The binder covers a mostly helical face of its target, a GatB/YqeY domain-containing protein from Gemmatimonadota. On this surface, a small greasy patch of methionine, alanine and leucine lies among arginines, glutamates and glutamines. The structures and binding outcomes described here all come from computation, not experiment.

Target sequence: MSSRRHIPLSPACMPMTSISDLEQRLRDALDTSRRNRDGDRTKLLTTLLSDVKNRAIETRGTLDEADVVAVLARAHGQRVEAARQMNEAGRRDLAEKEEAQARVIEEFLPPPLAEEDVRRRVRELVAEGVDQMGPLMGRLMPELRGRFDGGEASRIVREELQG

Starting design, a 64-residue minibinder: PISFKELKKQFLKELKKKISGDDVIELILSLLPKADPGDDENDDDEYYSPSFLFRIYLDYRKNQ

Co-folded model of the target and the binder:
């Protein structure tokens, strides 16, 4: 008798013994890019998987799904910043290469949060009684990892606490 | 030609000479022609790209 597949196992059933779904997506994408002979994509995906591996070593192998997202978000942010500085230096040719890599990374990231989404979350936390800068940032930042700039989040929190 | 290990060492040494973010792209471009990936059996070009060295710079700046 075949089992029904409409109820997946909870994440808590598999957290310690499997690679993250995002890491597996990266590995599958790497295999596909190799078969397609897409050299630039292959090189980027190899680098991203190396970043994930290095992060796991730093955390002694306690990397969860959110940690993998954070690794990719950091890699994305580095390419965006590199492109910005390369444009400022008049090197549009180099900036375009960085932007292309950033777009590939975006294929794997959750959608970025809008400022309005962050403000709404801040107001929710204040309504729960978290109305001090430090504790509020401590609750907010783990939820924003890889989806919103921390400096901008800090600005939003200050504005919301004033109003 | 220099290995990636030596390239990174040289890059970090130059960063300590009070280089600004505006100058870092020029530094990266001045160093890249010296690199030789041929000694690495993996032929891993990403270690010799402007974006990878820029990543090293961002980590360096963050730890200042």
């Amino acid at each position: 008798m075949s089992s029904r597949r409409h109820i997946p196992l909870s994440p808590a059933c598999m957290p310690m013994t499997s690679i993250s779904d995002l890491e597996q997506r990266l590995r599958d994408a790497l295999d596909t890019s190799r078969r397609n002979r897409d050299g630039d994509r292959t090189k980027l995906l190899t680098t991203l998987l190396s970043d994930v591996k290095n992060r796991a070593i730093e955390t002694r192998g306690t990397l969860d799904e959110a940690d993998v997202v954070a690794v990719l978000a950091r890699a994305h942010g580095q390419r965006v910043e590199a492109a910005r500085q390369m444009n400022e230096a008049g090197r549009r040719d180099l900036a375009e290469k960085e932007e292309a890599q950033a777009r590939v990374i975006e294929e794997f990231l959750p959608p970025p949060l809008a400022e309005e989404d962050v403000r709404r979350r801040v107001r929710e936390l204040v309504a729960e009684g978290v109305d001090q800068m430090g504790p509020l940032m401590g609750r907010l930042m783990p939820e924003l990892r890889g989806r919103f700039d921390g400096g901008e989040a800090s600005r939003i929190v200050r504005e919301e606490l004033q109003g | 030609p220099i290995s990636f290990k030596e390239l990174k060492k040289q890059f970090l040494k130059e960063l300590k000479k009070k280089i600004s973010g505006d100058d870092v792209i020029e530094l990266i471009l001045s160093l890249l022609p010296k690199a030789d990936p041929g000694d690495d059996e993996n032929d891993d070009d990403e270690y010799y790209s402007p974006s990878f060295l820029f990543r090293i710079y961002l980590d360096y700046r963050k730890n200042q």

The starting design meets the target mainly through its second and fourth helices and the loop before the fourth. Each trial makes substitutions in the binder and is compared with the best design so far.

Q: Trial 1 makes D45Y/E46M in the binder's loop, where D45 grazes target K43 and E46 rests against target T47. What happens?

A: Predicted affinity falls, and the starting design is kept. The variant cannot be placed reliably on the target, so its contacts offer no explanation. Two large, uncharged side chains may suit this polar edge poorly.

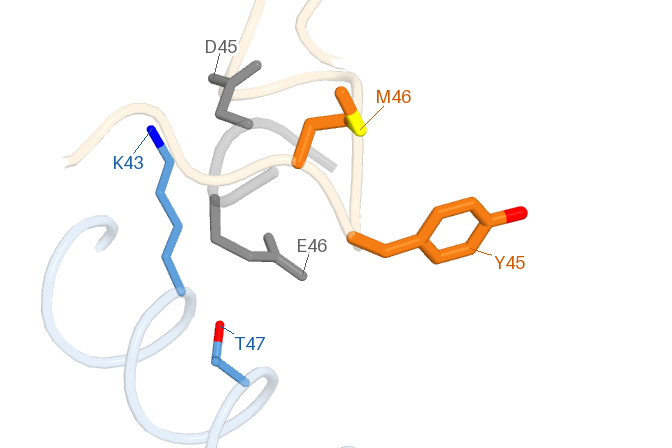
D45Y/E46M near target K43 and T47, with old side chains gray, new ones orange and target residues blue. Each close-up shows one of several predicted models, with close polar atoms joined by dashes; the text counts only contacts that most of the models share.

Q: Trial 2 makes L29E/D45P. L29, in helix 2, lies against target R91, and D45 only brushes target K43. How does binding respond?

A: Predicted affinity rises sharply, and both substitutions are carried forward. E29 forms a salt bridge with R91, while P45 has no lasting contact. Binder D22, I25 and F54 gain packing on target A89, R91 and M86, respectively. Giving the arginine an opposite charge probably helps, though proline may also contribute by stiffening the loop.

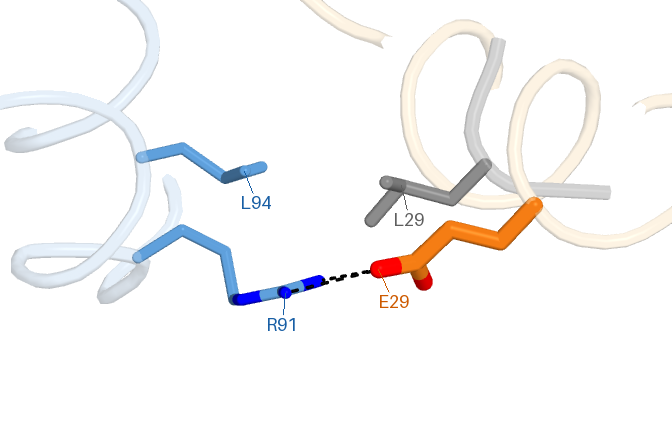
L29E beside target R91 and L94.

Q: Trial 3 makes N42K/D44N/E46Q/S51G. N42 has no steady partner, D44 skims target T46, E46 skims target T47 and Q101, and S51 hydrogen-bonds to target E98. What follows?

A: This is a better predicted binder, and all four substitutions stay. K42 and N44 hold no contacts, Q46 packs against T47, and G51 only grazes target M86 and E98. Binder P45 now rests on target K43, and binder R55 forms a salt bridge with E98. Removing the serine may free that glutamate for the arginine, an exchange that could outweigh the lost hydrogen bond.

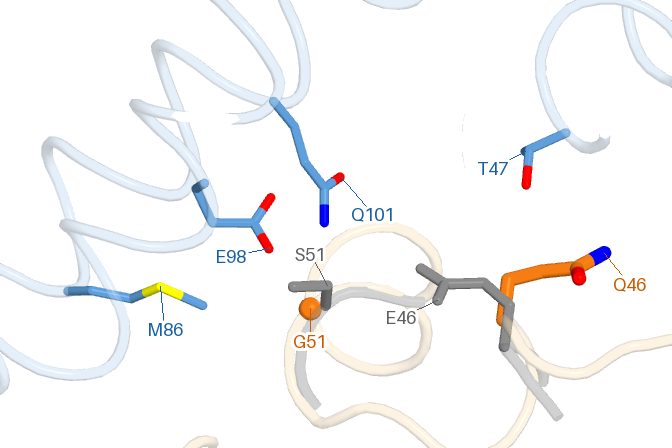
S51G and E46Q with target T47, M86, E98 and Q101.

Q: Trial 4 makes G21P/D22K/D23Q/Y60W, three in helix 2 and one in helix 4. None of the old residues touches the target consistently. Does it matter?

A: Computed binding goes up, and this becomes the best design so far. P21 packs against target Q85 and K22 brushes target A89, while Q23 and W60 find no partner. Proline may add contact surface and steady the start of its helix, but its share cannot be separated from the rest.

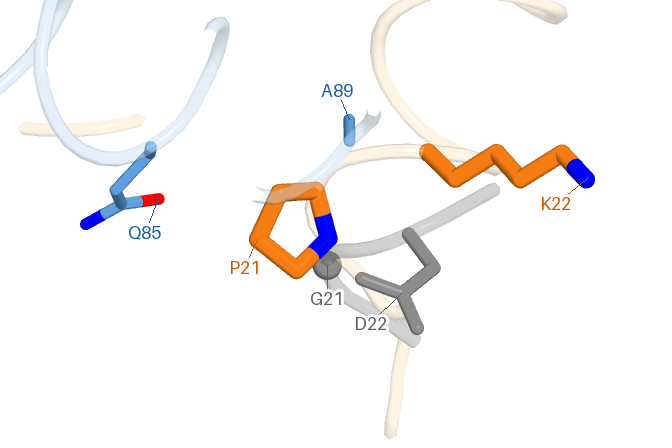
G21P and D22K next to target Q85 and A89.

Q: Trial 5 makes P21V/P50D/F54L/R55Y. On the target, P21 touches Q85, P50 touches L94, F54 covers A82, Q85 and M86, and R55 lies along Q78 and R79 while pairing with E98. What is the result?

A: The predicted loss is large, and no dependable binding position emerges. Plausibly, shrinking the aromatic side chain, putting a charge beside L94 and giving up the E98 salt bridge together undermine the interface.

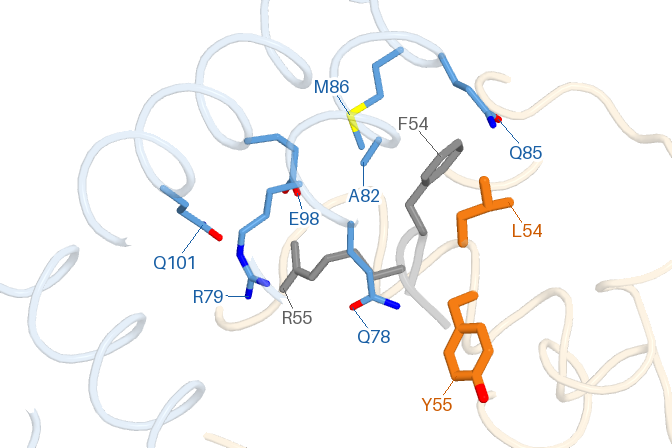
R55Y and F54L, overlaid on the earlier design's pose, near target Q78, A82, M86 and E98.

Q: Trial 6 makes I25E/E41V/F54I/L58F. I25 sits against target M86, R91 and L94, E41 grazes target K43, F54 covers target A82, Q85 and M86, and L58 meets target E81 and A82. How does it fare?

A: It is a much poorer predicted binder, whose placement is uncertain. Glutamate at 25 would bring a charge onto greasy surface, and reshaping both 54 and 58 may spoil the fit of helix 4.

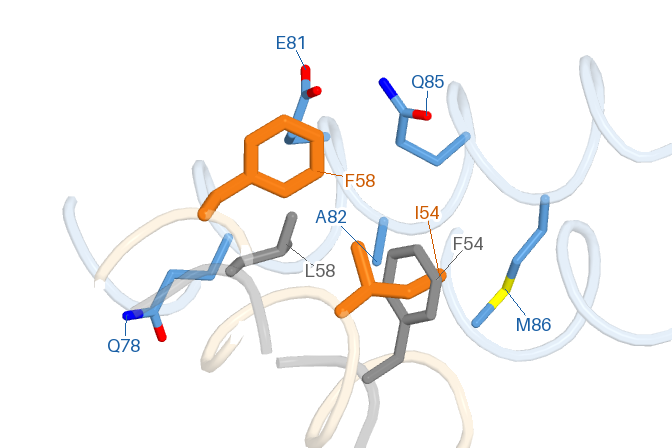
F54I and L58F facing target E81, A82, Q85 and M86.

Q: Trial 7 makes E29Q/R55M. E29 pairs with target R91; R55 pairs with target E98 but also lies against target Q78 and the like-charged R79. Which way does binding move?

A: Computed binding goes down. Q29 still hydrogen-bonds to R91, and M55 still packs on Q78 and R79, but both salt bridges are gone. The two charge pairs together appear to be worth more than any relief from repulsion by R79.

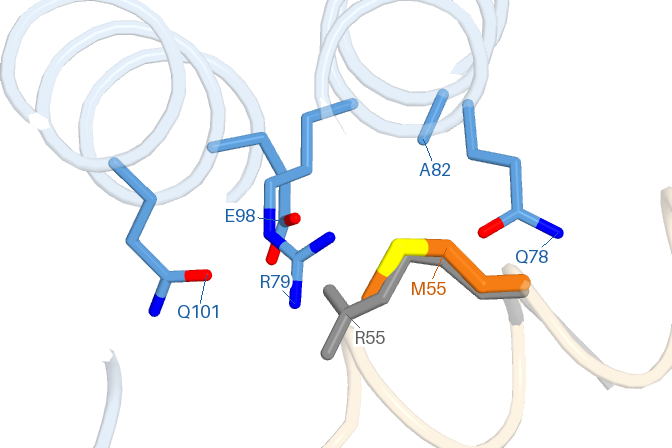
R55M among target Q78, R79 and E98.

Q: Trial 8 makes K22M/I25Y/Q46F/L58F. K22 and Q46 lightly touch target A89 and T47, respectively; I25 packs on target M86, R91 and L94, and L58 on target E81 and A82. What is the effect?

A: Predicted affinity is far lower, and the model finds no convincing arrangement. Aromatic rings at 25 and 58 may fit poorly where branched side chains already pack, although the other substitutions could share the blame.

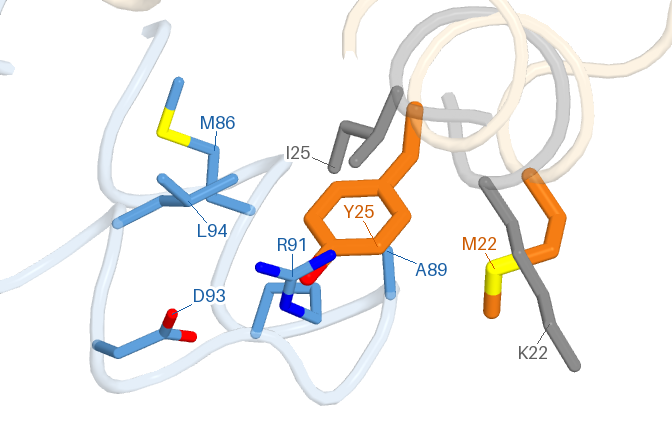
I25Y and K22M, overlaid on the earlier design's pose, near target M86, A89, R91 and L94.

Q: Trial 9 makes K18G/L53W, in a loop and in helix 4. Neither old residue has a lasting target contact. What does this do?

A: Predicted affinity is essentially unchanged, and the substitutions are not kept. Neither new residue engages the target, which probably explains the tolerance. Elsewhere, binder K22 settles against target A89, and binder I25 loses target L94.

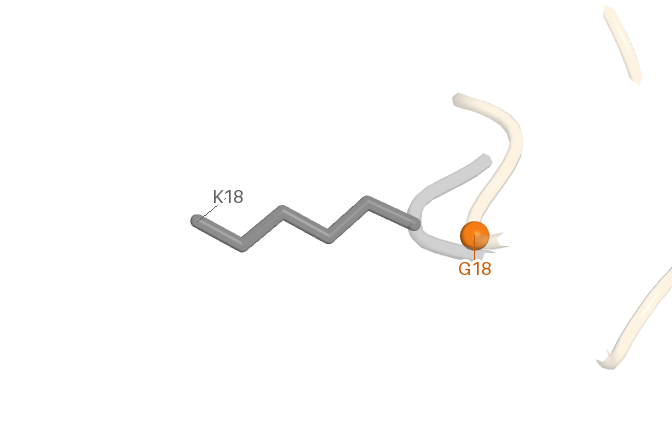
K18G, with no target residue near enough to draw.

Q: Trial 10 makes P21N/I25F/L58F/D59G. On the target, P21 meets Q85, I25 meets M86, R91 and L94, and L58 meets E81 and A82, while D59 forms a salt bridge with R74 and a hydrogen bond with Q78. What comes of it?

A: Computed binding drops steeply. F25 keeps the isoleucine's partners and adds target A89, and F58 trades A82 for Q85, but N21 and G59 hold nothing. The extra aromatic surface apparently cannot offset those losses, and glycine may also loosen helix 4.

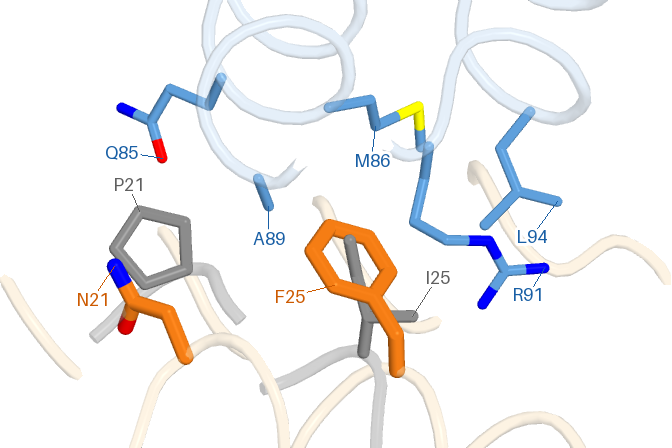
I25F and P21N with target Q85, M86, A89, R91 and L94.

Q: Trial 11 makes Q46H/R55Y/L58S/D59S. Q46 brushes target T47, L58 rests on target E81 and A82, and R55 and D59 pair with target E98 and R74, respectively. How does the design respond?

A: Predicted affinity falls a long way, with no trustworthy model of the complex. Helix 4 gives up both charged anchors and a hydrophobic side chain, which likely leaves too little to hold it.

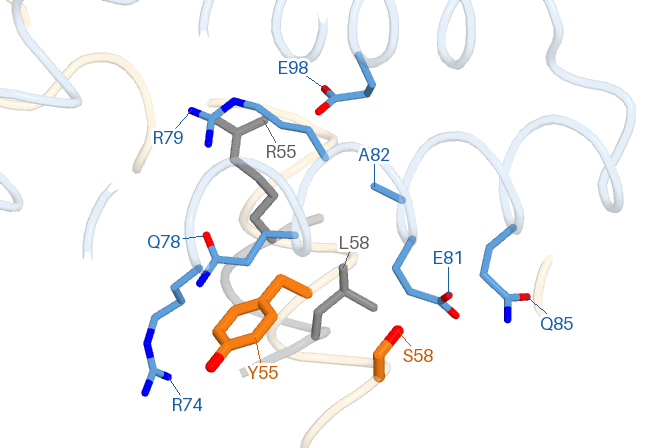
R55Y and L58S near target R74, Q78, E81, A82 and E98.

Q: Trial 12 makes P21G/Q23D/E29L/P45D, each restoring a starting residue. P21 touches target Q85, Q23 has no partner, E29 pairs with target R91, and P45 lies on target K43 and T46. What happens to binding?

A: There is a large predicted loss. D45 gains a salt bridge with K43, but G21 and L29 only skim their partners, and D23 has none. Binder I25 slips off target R91 and L94, and binder K62 approaches the like-charged target R74. A new charge pair in the loop seems unable to replace helix 2's grip.

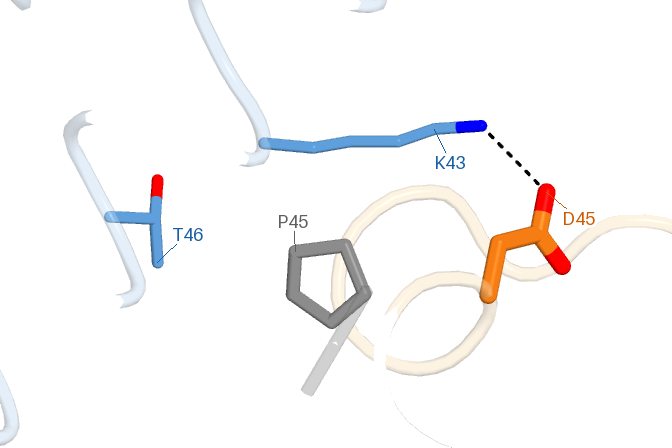
P45D beside target K43 and T46.

Q: Trial 13 makes E29G/F54Y/R55M/Y57H. E29 and R55 pair with target R91 and E98, respectively, F54 covers target A82, Q85 and M86, and Y57 grazes Q85. What is the outcome?

A: The variant is a far poorer predicted binder, and it shifts on the target. G29 only brushes target R91 and L94, Y54 loses M86, M55 retains just target Q78, and H57 has no partner. The same salt bridges disappear as in trial 7, so the steeper fall may reflect the added hydroxyl at 54, the glycine or the histidine.

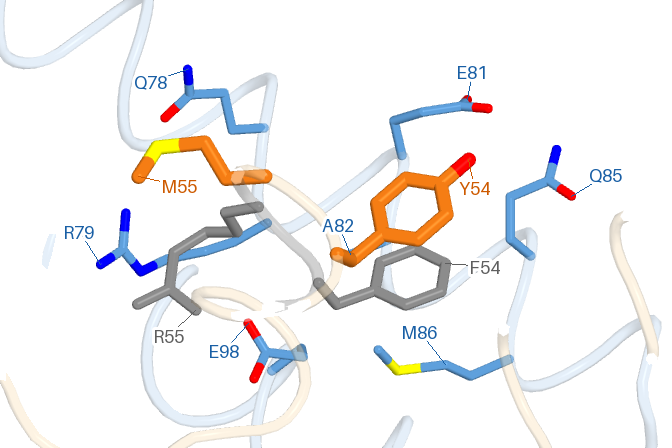
F54Y and R55M near target Q78, A82, Q85, M86 and E98.

Q: Trial 14 makes I25S/E29S/F54L/L58V. I25 and F54 share target M86, E29 pairs with target R91, and L58 meets target E81 and A82. What do smaller side chains do here?

A: Predicted affinity is much lower. The binder moves, none of the new residues keeps a steady contact, and binder P21 leaves target Q85. The shorter side chains probably cannot reach the surface that held both helices.

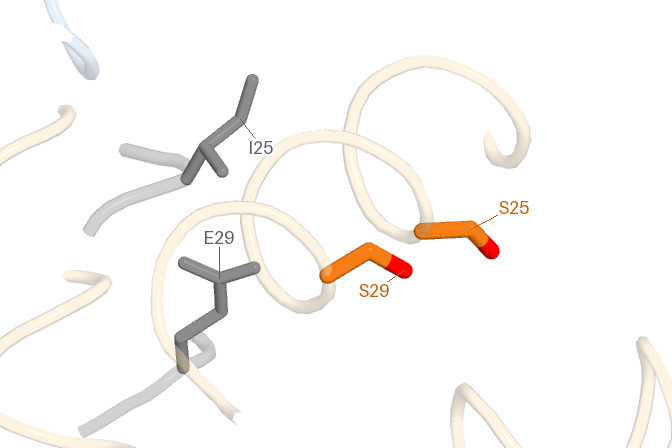
I25S and E29S, with the old binder overlaid on the new pose and no target residue close enough to show.

Q: Trial 15 makes E41L/P45N/F54Q/L58M. E41 grazes target K43, P45 packs on target K43 and T46, F54 on target A82, Q85 and M86, and L58 on target E81 and A82. How does this compare?

A: Computed binding goes down sharply. L41 and N45 make no lasting contact, and binder P21 loses Q85. Yet Q54 keeps A82 and M86 and hydrogen-bonds to Q85, while M58 adds Q85 to its partners. Touching the same residues may not be enough, since a polar amide is a weak stand-in for a hydrophobic ring.

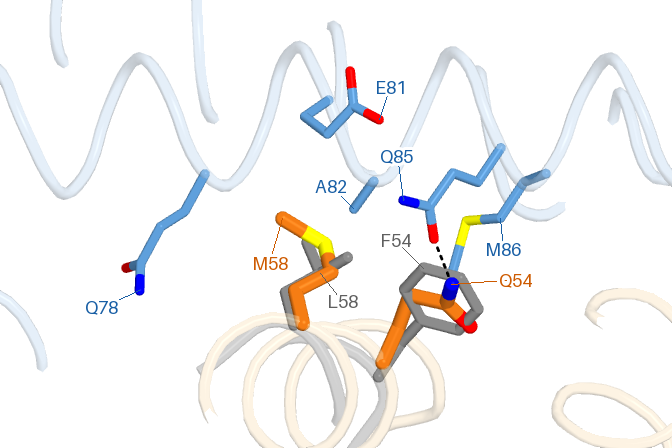
L58M and F54Q against target E81, A82, Q85 and M86.

Q: Trial 16 makes P21H/D59E. P21 rests on target Q85, and D59 bonds with target R74 and Q78. What is the effect on binding?

A: Predicted affinity is lower. H21 keeps the packing on Q85 and adds a hydrogen bond; E59 keeps the R74 salt bridge but loses the Q78 hydrogen bond. Binder I25 also leaves target L94. Aspartate's shorter reach may suit both partners better, or proline's rigidity may be missed.

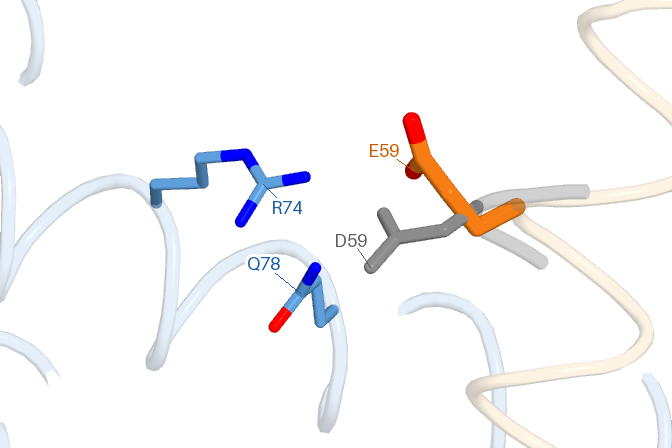
D59E with target R74 and Q78.

Q: Trial 17 makes P21H/I25A/G51N/F54T. On the target, P21 touches Q85, I25 covers M86, R91 and L94, G51 skims M86 and E98, and F54 covers A82, Q85 and M86. What results?

A: A large predicted loss follows, and the binder's position is unresolved. Trimming both 25 and 54 probably strips away much of the hydrophobic contact around M86.

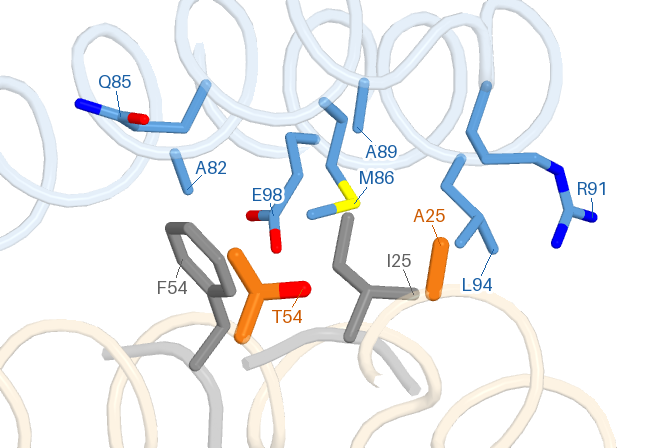
F54T and I25A near target A82, Q85, M86, R91 and L94.

The best design overall comes from trial 4 and carries the substitutions of trials 2, 3 and 4. Its predicted affinity is far higher than the starting design's, and its interface is modelled with confidence.

Final sequence: PISFKELKKQFLKELKKKISPKQVIELIESLLPKADPGDDEKDNPQYYSPGFLFRIYLDWRKNQ

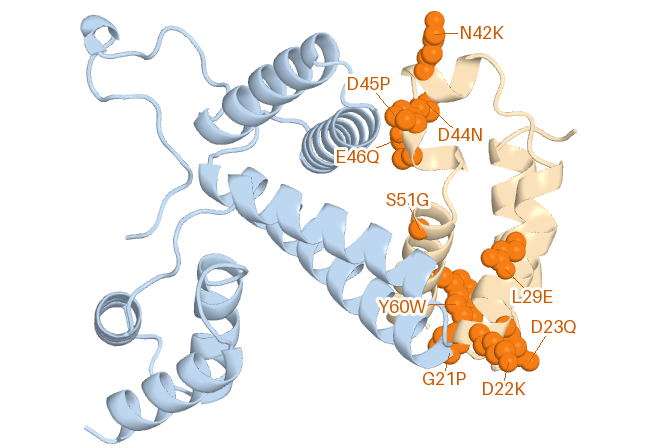
The whole final complex, with the target pale blue, the binder pale orange and side chains that differ from the start as orange spheres.

The predictions favor a hydrophobic center ringed by matched charges, though no substitution was tested alone. At the center, this target appears to want isoleucine at binder position 25 and phenylalanine at 54, both against its M86, with leucine at 58 against its E81 and A82. Around them, the favored pairs are binder E29 with target R91, binder R55 with target E98, and binder D59 with target R74 and Q78. Binder prolines 21, 45 and 50 add packing on target Q85, K43 and L94, respectively, and glycine at 51 may leave room for the binder's arginine to reach E98.

The predictions argue against shrinking the central side chains, making them polar or enlarging them, since every variant that changed 25, 54 or 58 shows a large predicted loss. They also discourage neutralizing the three charged anchors, even when a new contact appears elsewhere.